A phenylalanine in a loop, with leucines and charged helical residues nearby, marked the site that a nanobody (VHH) addressed on a winged helix-turn-helix domain-containing protein from Eubacteriales. All structures and binding outcomes described here were computed, and none was measured.

Target sequence: MWGIELHTNSEISLARQIFLSLRKRILTGEILPGEPLPSTRELAKGLGTSRNTVCDAYDMLLTEGFIISRQGAPSRVAEGLHMIPGSTGSTQNTEKPSP

Starting nanobody: QVQLVESGGGLVQPGGSLRLSCAASGFTSSISIFAWFRQAPGKEREGVSWLFPKDGDTTYVDSVKDRFTISRHNANNTVYLQMNMLKPEDTAIYYCAAVILVPGRGYGGYFQYWGQGTQVTVSS

Backbone model:
Amino acid sequence: MWGIELHTNSEISLARQIFLSLRKRILTGEILPGEPLPSTRELAKGLGTSRNTVCDAYDMLLTEGFIISRQGAPSRVAEGLHMIPGSTGSTQNTEKPSP
Amino acid sequence: QVQLVESGGGLVQPGGSLRLSCAASGFTSSISIFAWFRQAPGKEREGVSWLFPKDGDTTYVDSVKDRFTISRHNANNTVYLQMNMLKPEDTAIYYCAAVILVPGRGYGGYFQYWGQGTQVTVSS
Repeated sequence: MWGIELHTNSEISLARQIFLSLRKRILTGEILPGEPLPSTRELAKGLGTSRNTVCDAYDMLLTEGFIISRQGAPSRVAEGLHMIPGSTGSTQNTEKPSP
Repeated sequence: QVQLVESGGGLVQPGGSLRLSCAASGFTSSISIFAWFRQAPGKEREGVSWLFPKDGDTTYVDSVKDRFTISRHNANNTVYLQMNMLKPEDTAIYYCAAVILVPGRGYGGYFQYWGQGTQVTVSS
């Protein structure tokens, strides 16, 4: 699911592996701003890992500002991370007014 | 004034190496992500590499993984992109970028700060 490969013999925890994989996909534009992530239950099932492991990964993404979360709604990719030069409108930030 | 200034671009033969520098100045807050983007002629600008100063993590697109290394010198707030084993498809204008993410309120920002770009040409 989502092309995430987990390595149980890695020095990196499974939660961090999921976090890093999703963060990469968000940054490269494979998951677009505003796009929903799968539920923690669905992703855990697809990866063959615990729901808590996926929740930890999603919490890392939330803490770092890559996703937003609302009660009763799917977590979504934060706006703007790759609307700058990896998509159209890249000059918008260089031309933004100073505070 | 917040400013990012790239340097180190140039002409290089395939298989060669180049090191780009990005001098960052005027920041009053901790930067969440430093990044290198590139734009080849006729193509959309794409992210290439990201560095997360908080934990030192780095991320690369697959096409440059194991050839490019992003790094940072903490004392002078300079970010580098070491580019090895360069290929003609790496030819592009390379841009340094930075963002400050605001966790907990729902991020609505984007890469806020950009350099002017430096040309990298890989040609025999």

That phenylalanine, target Phe66, lay against Ile33 of the binder's CDR1, Phe52 of CDR2 and Leu101 of CDR3. The CDR2 aspartates paired with target Arg16 and Arg23, while framework residues Arg45 and Trp114 rested on target Pro85. Each round made replacements in the best design so far, called the template. Residues below are the binder's unless assigned to the target.

The first round put glutamine in place of Thr59, a CDR2 residue lying against target Lys24. Predicted affinity was essentially unchanged. The longer amide kept that contact and hydrogen-bonded to target Arg23 in a shifted pose, but such a bond may only repay the cost of displacing water. Threonine stayed.

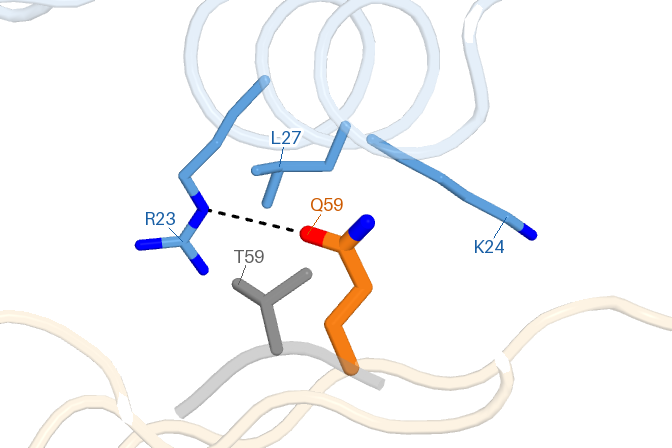
Glutamine (orange) in place of Thr59 (gray), with target Arg23, Lys24 and Leu27 (blue). The close-ups each come from a single predicted structure, whose polar contacts are dashed; the text counts only contacts that most of the models share.

Next came asparagine in place of Pro103, which touched target Thr63, and leucine in place of Gly109, which grazed target residues 79 to 81. The variant was level with the template by the score and was not kept. Leu109 met target Phe66 and Leu81, forming a backbone hydrogen bond with the latter. However, Asn103 found no stable partner and Leu101 left target Phe66, so gains and losses may have cancelled.

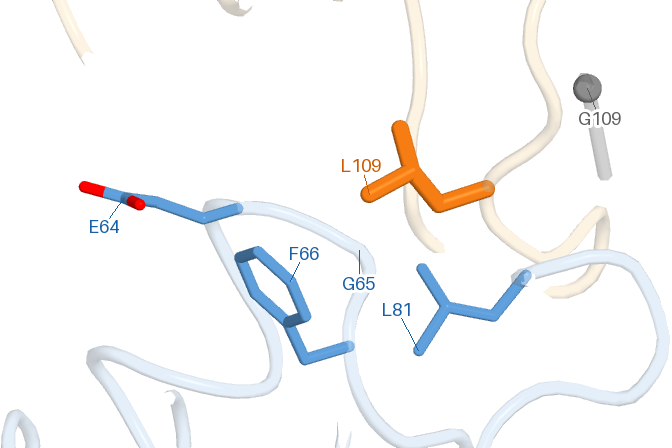
Leucine in place of Gly109 near target Phe66 and Leu81, with the old binder overlaid on the new pose.

The third round combined phenylalanine in place of Trp50, tyrosine in place of Asp57 and threonine in place of Tyr110. On the target, the tryptophan had covered Leu27 and Thr28, the aspartate had paired with Arg16 and Arg23, and the tyrosine had brushed Gly80, Leu81 and Ile84. The combination was predicted to impair binding. No reliable pose emerged, leaving lost charge pairing and reduced aromatic surface as conjectures.

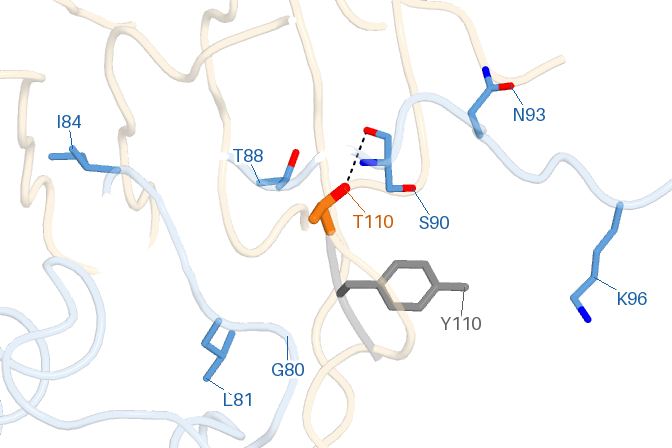
Threonine in place of Tyr110, with target residues including Gly80, Leu81 and Ile84.

Leucine was then tried in place of both Phe52, which contacted target Arg23, Leu27 and Phe66, and Phe111, which skimmed target Leu81. Predicted affinity was higher, and this became the template. Leu52 gave up target Leu27 to Ile33, Leu111 reached target Asn93 and Glu95, and Phe37 and Val99 closed on target Met83. The smaller side chains may have let the binder settle around that methionine, though neither could be credited alone.

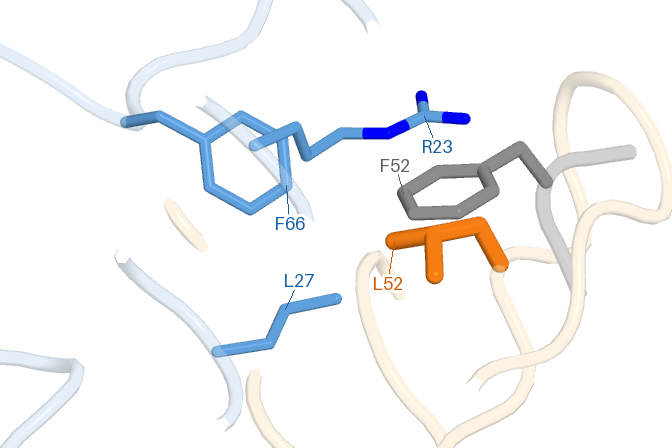
Leucine in place of Phe52, with target Arg23, Leu27 and Phe66.

Round five introduced glutamate in place of Asp55, which formed salt bridges with target Arg16 and Arg23, and proline in place of Leu101, which lay on target Gly65, Phe66 and Leu81. The modelled interface deteriorated. Glu55 lost both bridges and pressed against the like-charged target Glu64, while Pro101 made no lasting contact. Either change could have been responsible.

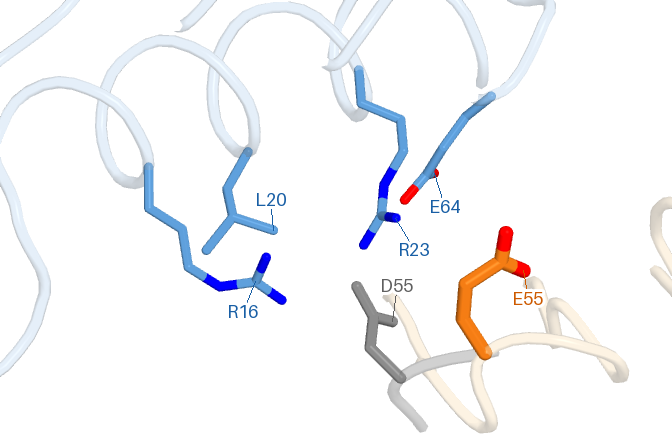
Glutamate in place of Asp55, with target Arg16, Leu20, Arg23 and Glu64.

The sixth round put glutamine in place of Gly106, marginally in contact with target Ile68, and threonine in place of Gln112, which touched target Met83 and bonded to the backbone of target Gly80 and His82. Predicted binding hardly moved, and the template stood. Gln106 remained peripheral, and the shorter Thr112 lost both hydrogen bonds. The contacts did not explain why this cost so little.

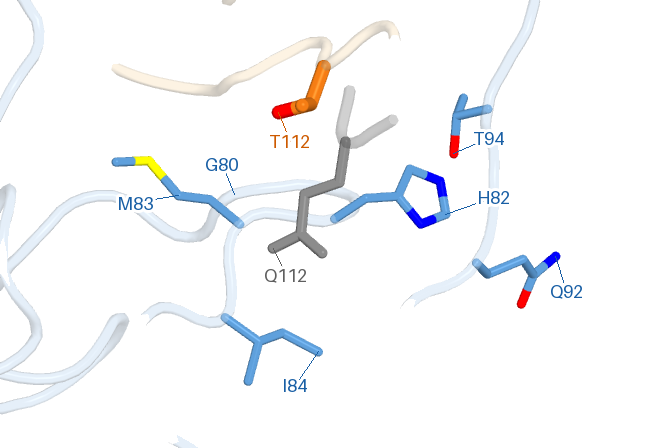
Threonine in place of Gln112, with target residues including Gly80, His82 and Met83.

Aspartate in place of Lys54, proline in place of Gly108 and phenylalanine in place of Leu111 followed together. The lysine and glycine had grazed target Glu64 and Ile68 respectively, and the leucine had rested on target Asn93 and Glu95. This variant was far inferior by the score and could not be placed with confidence. An acid near target Glu64 or a stiffened CDR3 might have contributed, as might the restored phenylalanine.

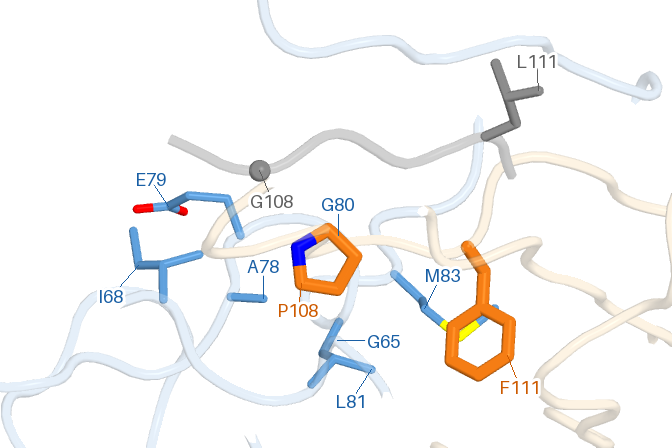
Phenylalanine in place of Leu111 and proline in place of Gly108, overlaid on the earlier pose, with target residues including Ile68, Leu81 and Met83.

Round eight tested glutamate in place of Asp57, proline in place of Leu101 and phenylalanine in place of Tyr110. On the target, the aspartate had paired with Arg23, the leucine had covered Gly65, Phe66 and Leu81, and the tyrosine had met Glu79 and Gly80. The design was predicted to bind worse. Glu57 switched to target Arg16, Phe110 moved onto target Gly65 and Leu81, and Pro101 again lacked a steady partner. Proline was thus a recurring suspect, although never tested alone.

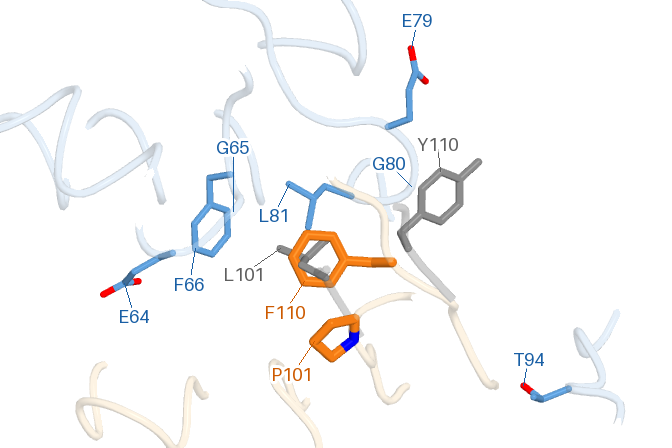
Phenylalanine in place of Tyr110 and proline in place of Leu101, with target residues including Gly65, Phe66 and Leu81.

The ninth round brought isoleucine in place of Leu52, alanine in place of Pro103 and glutamate in place of Tyr107. The leucine had touched target Arg23 and Phe66, the proline had met target Thr63, and the tyrosine had hydrogen-bonded to target Arg70. The result was superior by the score, and all three were carried forward. Ile52 kept only the arginine contact, Ala103 stayed on the threonine, and Glu107 merely brushed the target's C-terminus. A new salt bridge from Lys54 to target Glu64 may have helped, but no single replacement could be credited.

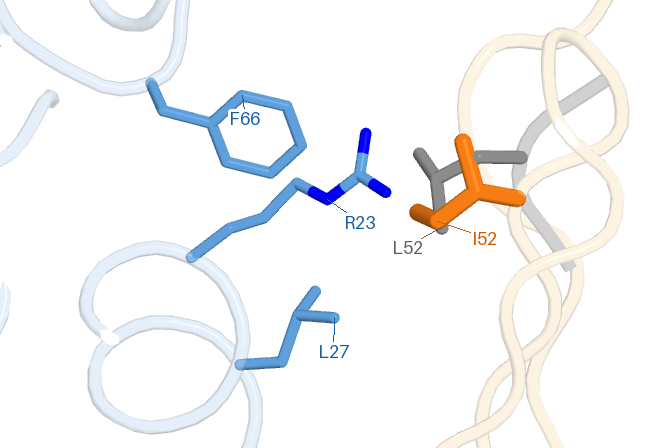
Isoleucine in place of Leu52, with target Arg23, Leu27 and Phe66.

Valine in place of Leu101, still lying on target Gly65, Phe66 and Leu81, was tested alone. The modelled interface improved, giving a new template. Valine itself only skimmed target Glu64 and Gly65, but the pose moved, and Arg105 engaged target Asp59 and Leu62. Ala103 left target Thr63, and Gln112 lost its bond to target Gly80. The benefit was probably indirect: a short, branched residue that retains the backbone NH absent from proline may have let CDR3 reseat.

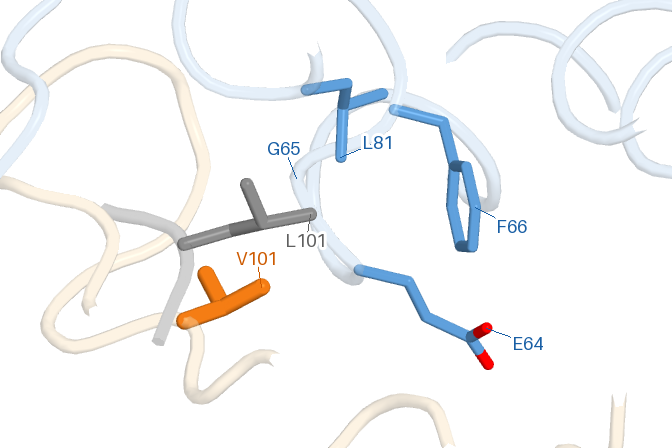
Valine in place of Leu101, with target Glu64, Gly65, Phe66 and Leu81.

Round eleven put phenylalanine in place of Tyr110, which now hydrogen-bonded to the backbone of target Gly65 and nestled against target Gly65, Ala78, Gly80 and Leu81. Predicted affinity was far lower. In a shifted pose, the ring retained its other neighbours but lost target Gly65. Since only a hydroxyl had been removed, its bond to that backbone appeared to anchor the loop.

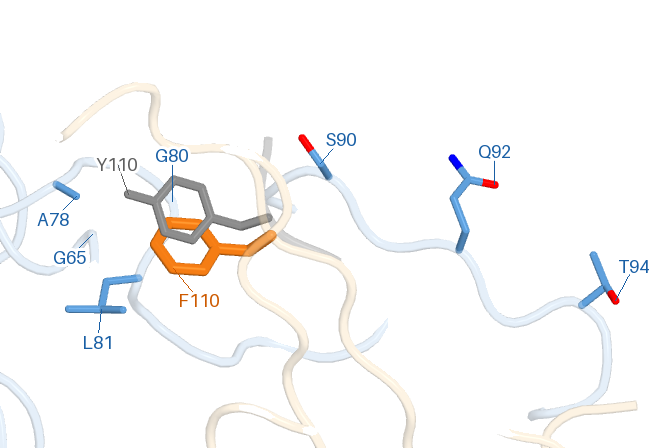
Phenylalanine in place of Tyr110, with target residues including Gly65, Ala78, Gly80 and Leu81.

Histidine was next put in place of Arg105, which had a salt bridge to target Asp59, packing and a backbone hydrogen bond with target Leu62, and a hydrogen bond to target Thr63. The two designs were comparable by the score, so arginine remained. His105 kept just a glancing contact with target Leu62, suggesting that the arginine's network contributed little on balance and was not the main benefit of Val101.

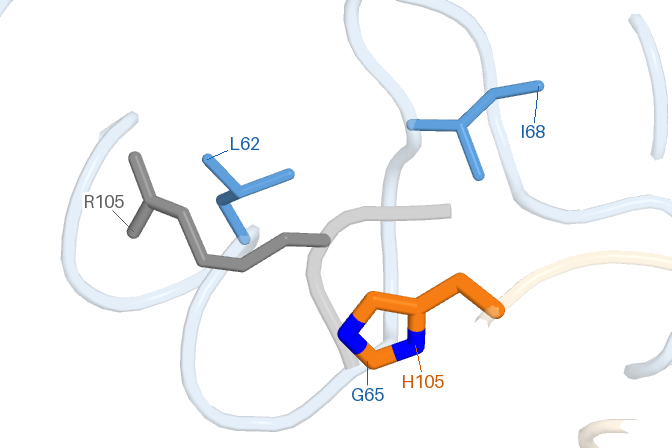
Histidine in place of Arg105 near target Leu62, Gly65 and Ile68, with the old binder overlaid on the new pose.

The thirteenth round combined serine in place of Asp57, the salt-bridge partner of target Arg23, with tyrosine in place of Gly109, which grazed target Thr91 and Gln92. Predicted affinity held steady, and neither was adopted. Ser57 hydrogen-bonded to the same arginine, Tyr109 only brushed the target's tail, and Trp114 left target Pro85. A neutral polar partner for the arginine may have sufficed while Asp55 remained.

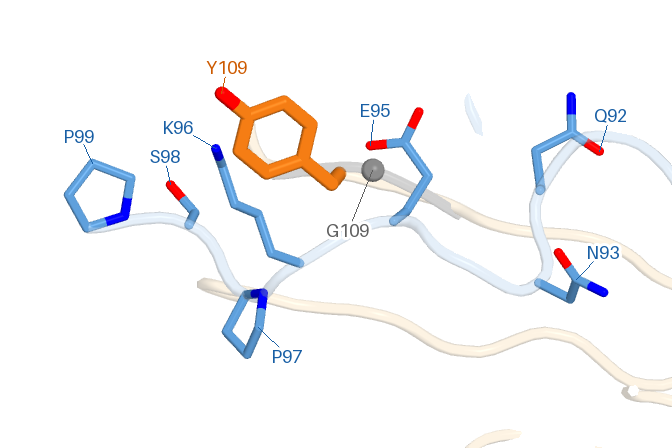
Tyrosine in place of Gly109, with target residues including Glu95, Lys96 and Pro97.

Tryptophan was then tried in place of Glu107, which had no persistent target contact. This replacement was predicted to impair binding. The indole scarcely reached target Lys96 and Pro97. As the pose shifted, Arg105 lost its backbone bond to target Leu62 and Gln112 regained one to target Gly80, an exchange that did not clearly explain the decline.

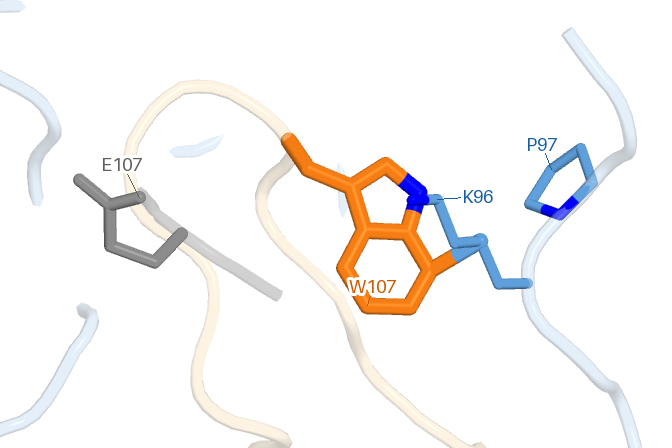
Tryptophan in place of Glu107 near target Lys96 and Pro97, with the old binder overlaid on the new pose.

Round fifteen introduced arginine in place of Tyr113, which lightly touched target Gly89. The modelled interface deteriorated sharply. Arg113 bonded to the backbone of target Pro99, but Tyr110 no longer packed against target Gly65, and Gln112 lost its bonds to target His82 and Ile84. Despite its slight contact, Tyr113 had probably helped to hold its neighbours in position.

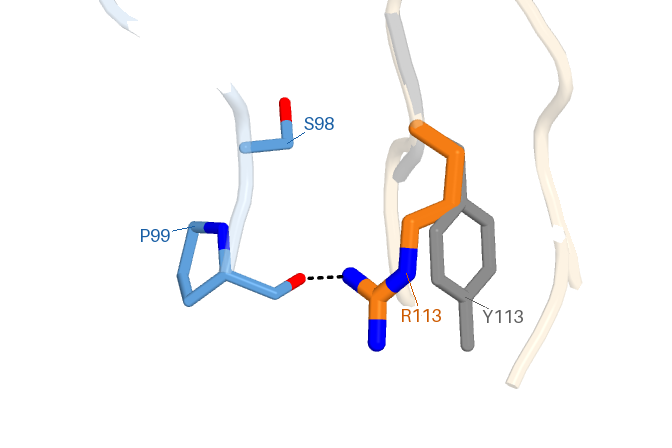
Arginine in place of Tyr113 near target Ser98 and Pro99, with the old binder overlaid on the new pose.

The sixteenth round put arginine in place of Tyr110, which was bonded to target Gly65 and seated against target Ala78, Gly80 and Leu81. The variant was predicted to bind much worse. Arg110 hydrogen-bonded to the backbone of target Gly65 and Glu79 but lost the ring's packing, and Arg45 and Arg105 also shed contacts. Taken with the phenylalanine result, this implied that the position needed both a ring and a hydrogen-bond donor.

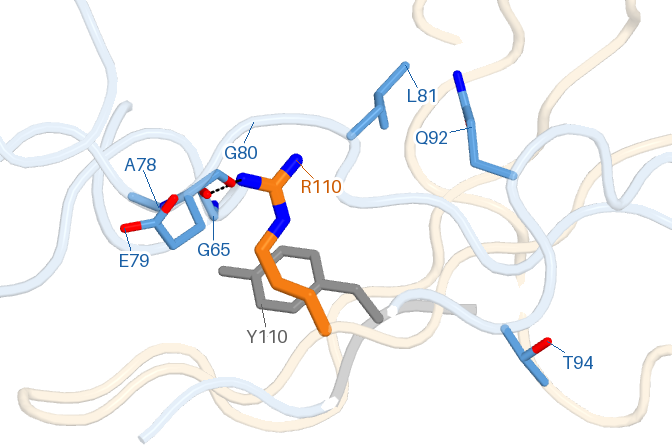
Arginine in place of Tyr110, with target residues including Gly65, Glu79 and Leu81.

Arginine in place of Ile33, leucine in place of Gly108 and lysine in place of Leu111 were tested together. The isoleucine had lain on target Leu27 and Phe66, while the glycine had skimmed target Asn93 and the leucine target residues 89 to 91. Predicted affinity was much lower, and no dependable pose was obtained. Forcing a charge onto a hydrophobic patch was a plausible cause, though inseparable from the CDR3 changes.

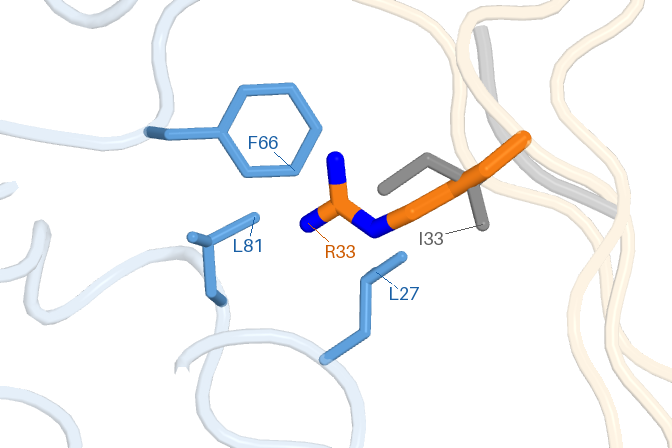
Arginine in place of Ile33, overlaid on the earlier pose, with target Leu27, Phe66 and Leu81.

Round eighteen put glutamine in place of Asp57, still paired with target Arg23, and leucine in place of Gln112, which touched target Met83 and bonded to the backbone of target His82, Ile84 and Gly89. By the score, the variant was greatly inferior. Gln57 traded the salt bridge for contact with target Leu20, Leu112 kept only the methionine, Arg105 lost its salt bridge, and Trp114 left target Met83 and Pro85. The missing hydrogen bonds may have mattered, although Thr112 had been tolerated in an earlier pose and Gln57 could have shared the responsibility.

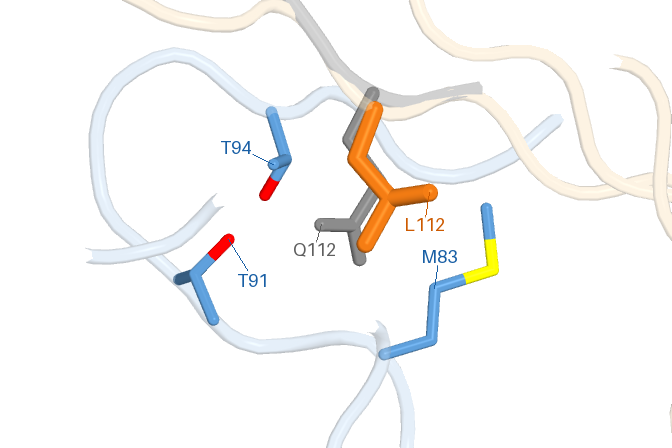
Leucine in place of Gln112 near target Met83, Thr91 and Thr94, with the old binder overlaid on the new pose.

The best design was therefore the template from round ten, which was predicted to bind far better than the starting nanobody. It differed from the start by Ile52, Val101, Ala103, Glu107 and Leu111.

Final sequence: QVQLVESGGGLVQPGGSLRLSCAASGFTSSISIFAWFRQAPGKEREGVSWLIPKDGDTTYVDSVKDRFTISRHNANNTVYLQMNMLKPEDTAIYYCAAVIVVAGRGEGGYLQYWGQGTQVTVSS

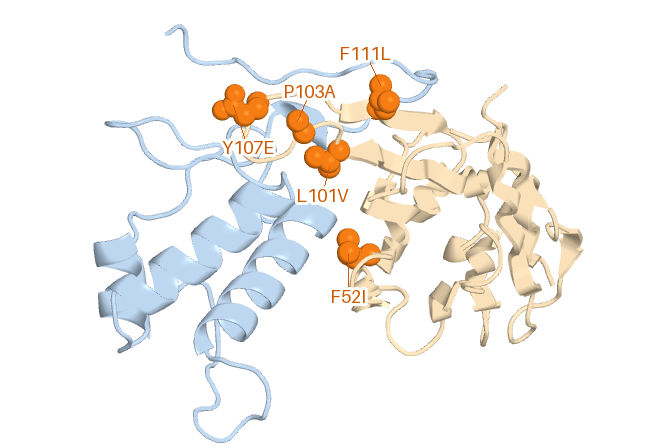
The final complex, with the target pale blue, the binder pale orange and the side chains that differ from the start as orange spheres.

Overall, the predictions favored hydrophobic cover for two target patches: Leu27 and Phe66, served by binder Ile33 and Trp50, and Met83 to Pro85, served by binder Phe37, Val99 and Trp114. Beside these they favored complementary charge in CDR2, with Asp55 facing target Arg16 and Arg23, Lys54 facing target Glu64, and a short polar residue at position 57. The clearest preferences were for tyrosine at 110, combining packing with a bond to the target backbone, and tyrosine at 113, apparently supporting the polar Gln112. Compact aliphatic residues suited positions 52, 101 and 111, although only Val101 was isolated, whereas positions 59, 105 and 109 tolerated change.

The predictions argued against removing the hydroxyl or ring of Tyr110, against arginine at 113 and against tryptophan at 107. Less certainly, because these came in combinations, they disfavored proline at 101 or 108, charge at 33, longer side chains at 55 and 57, and leucine at 112.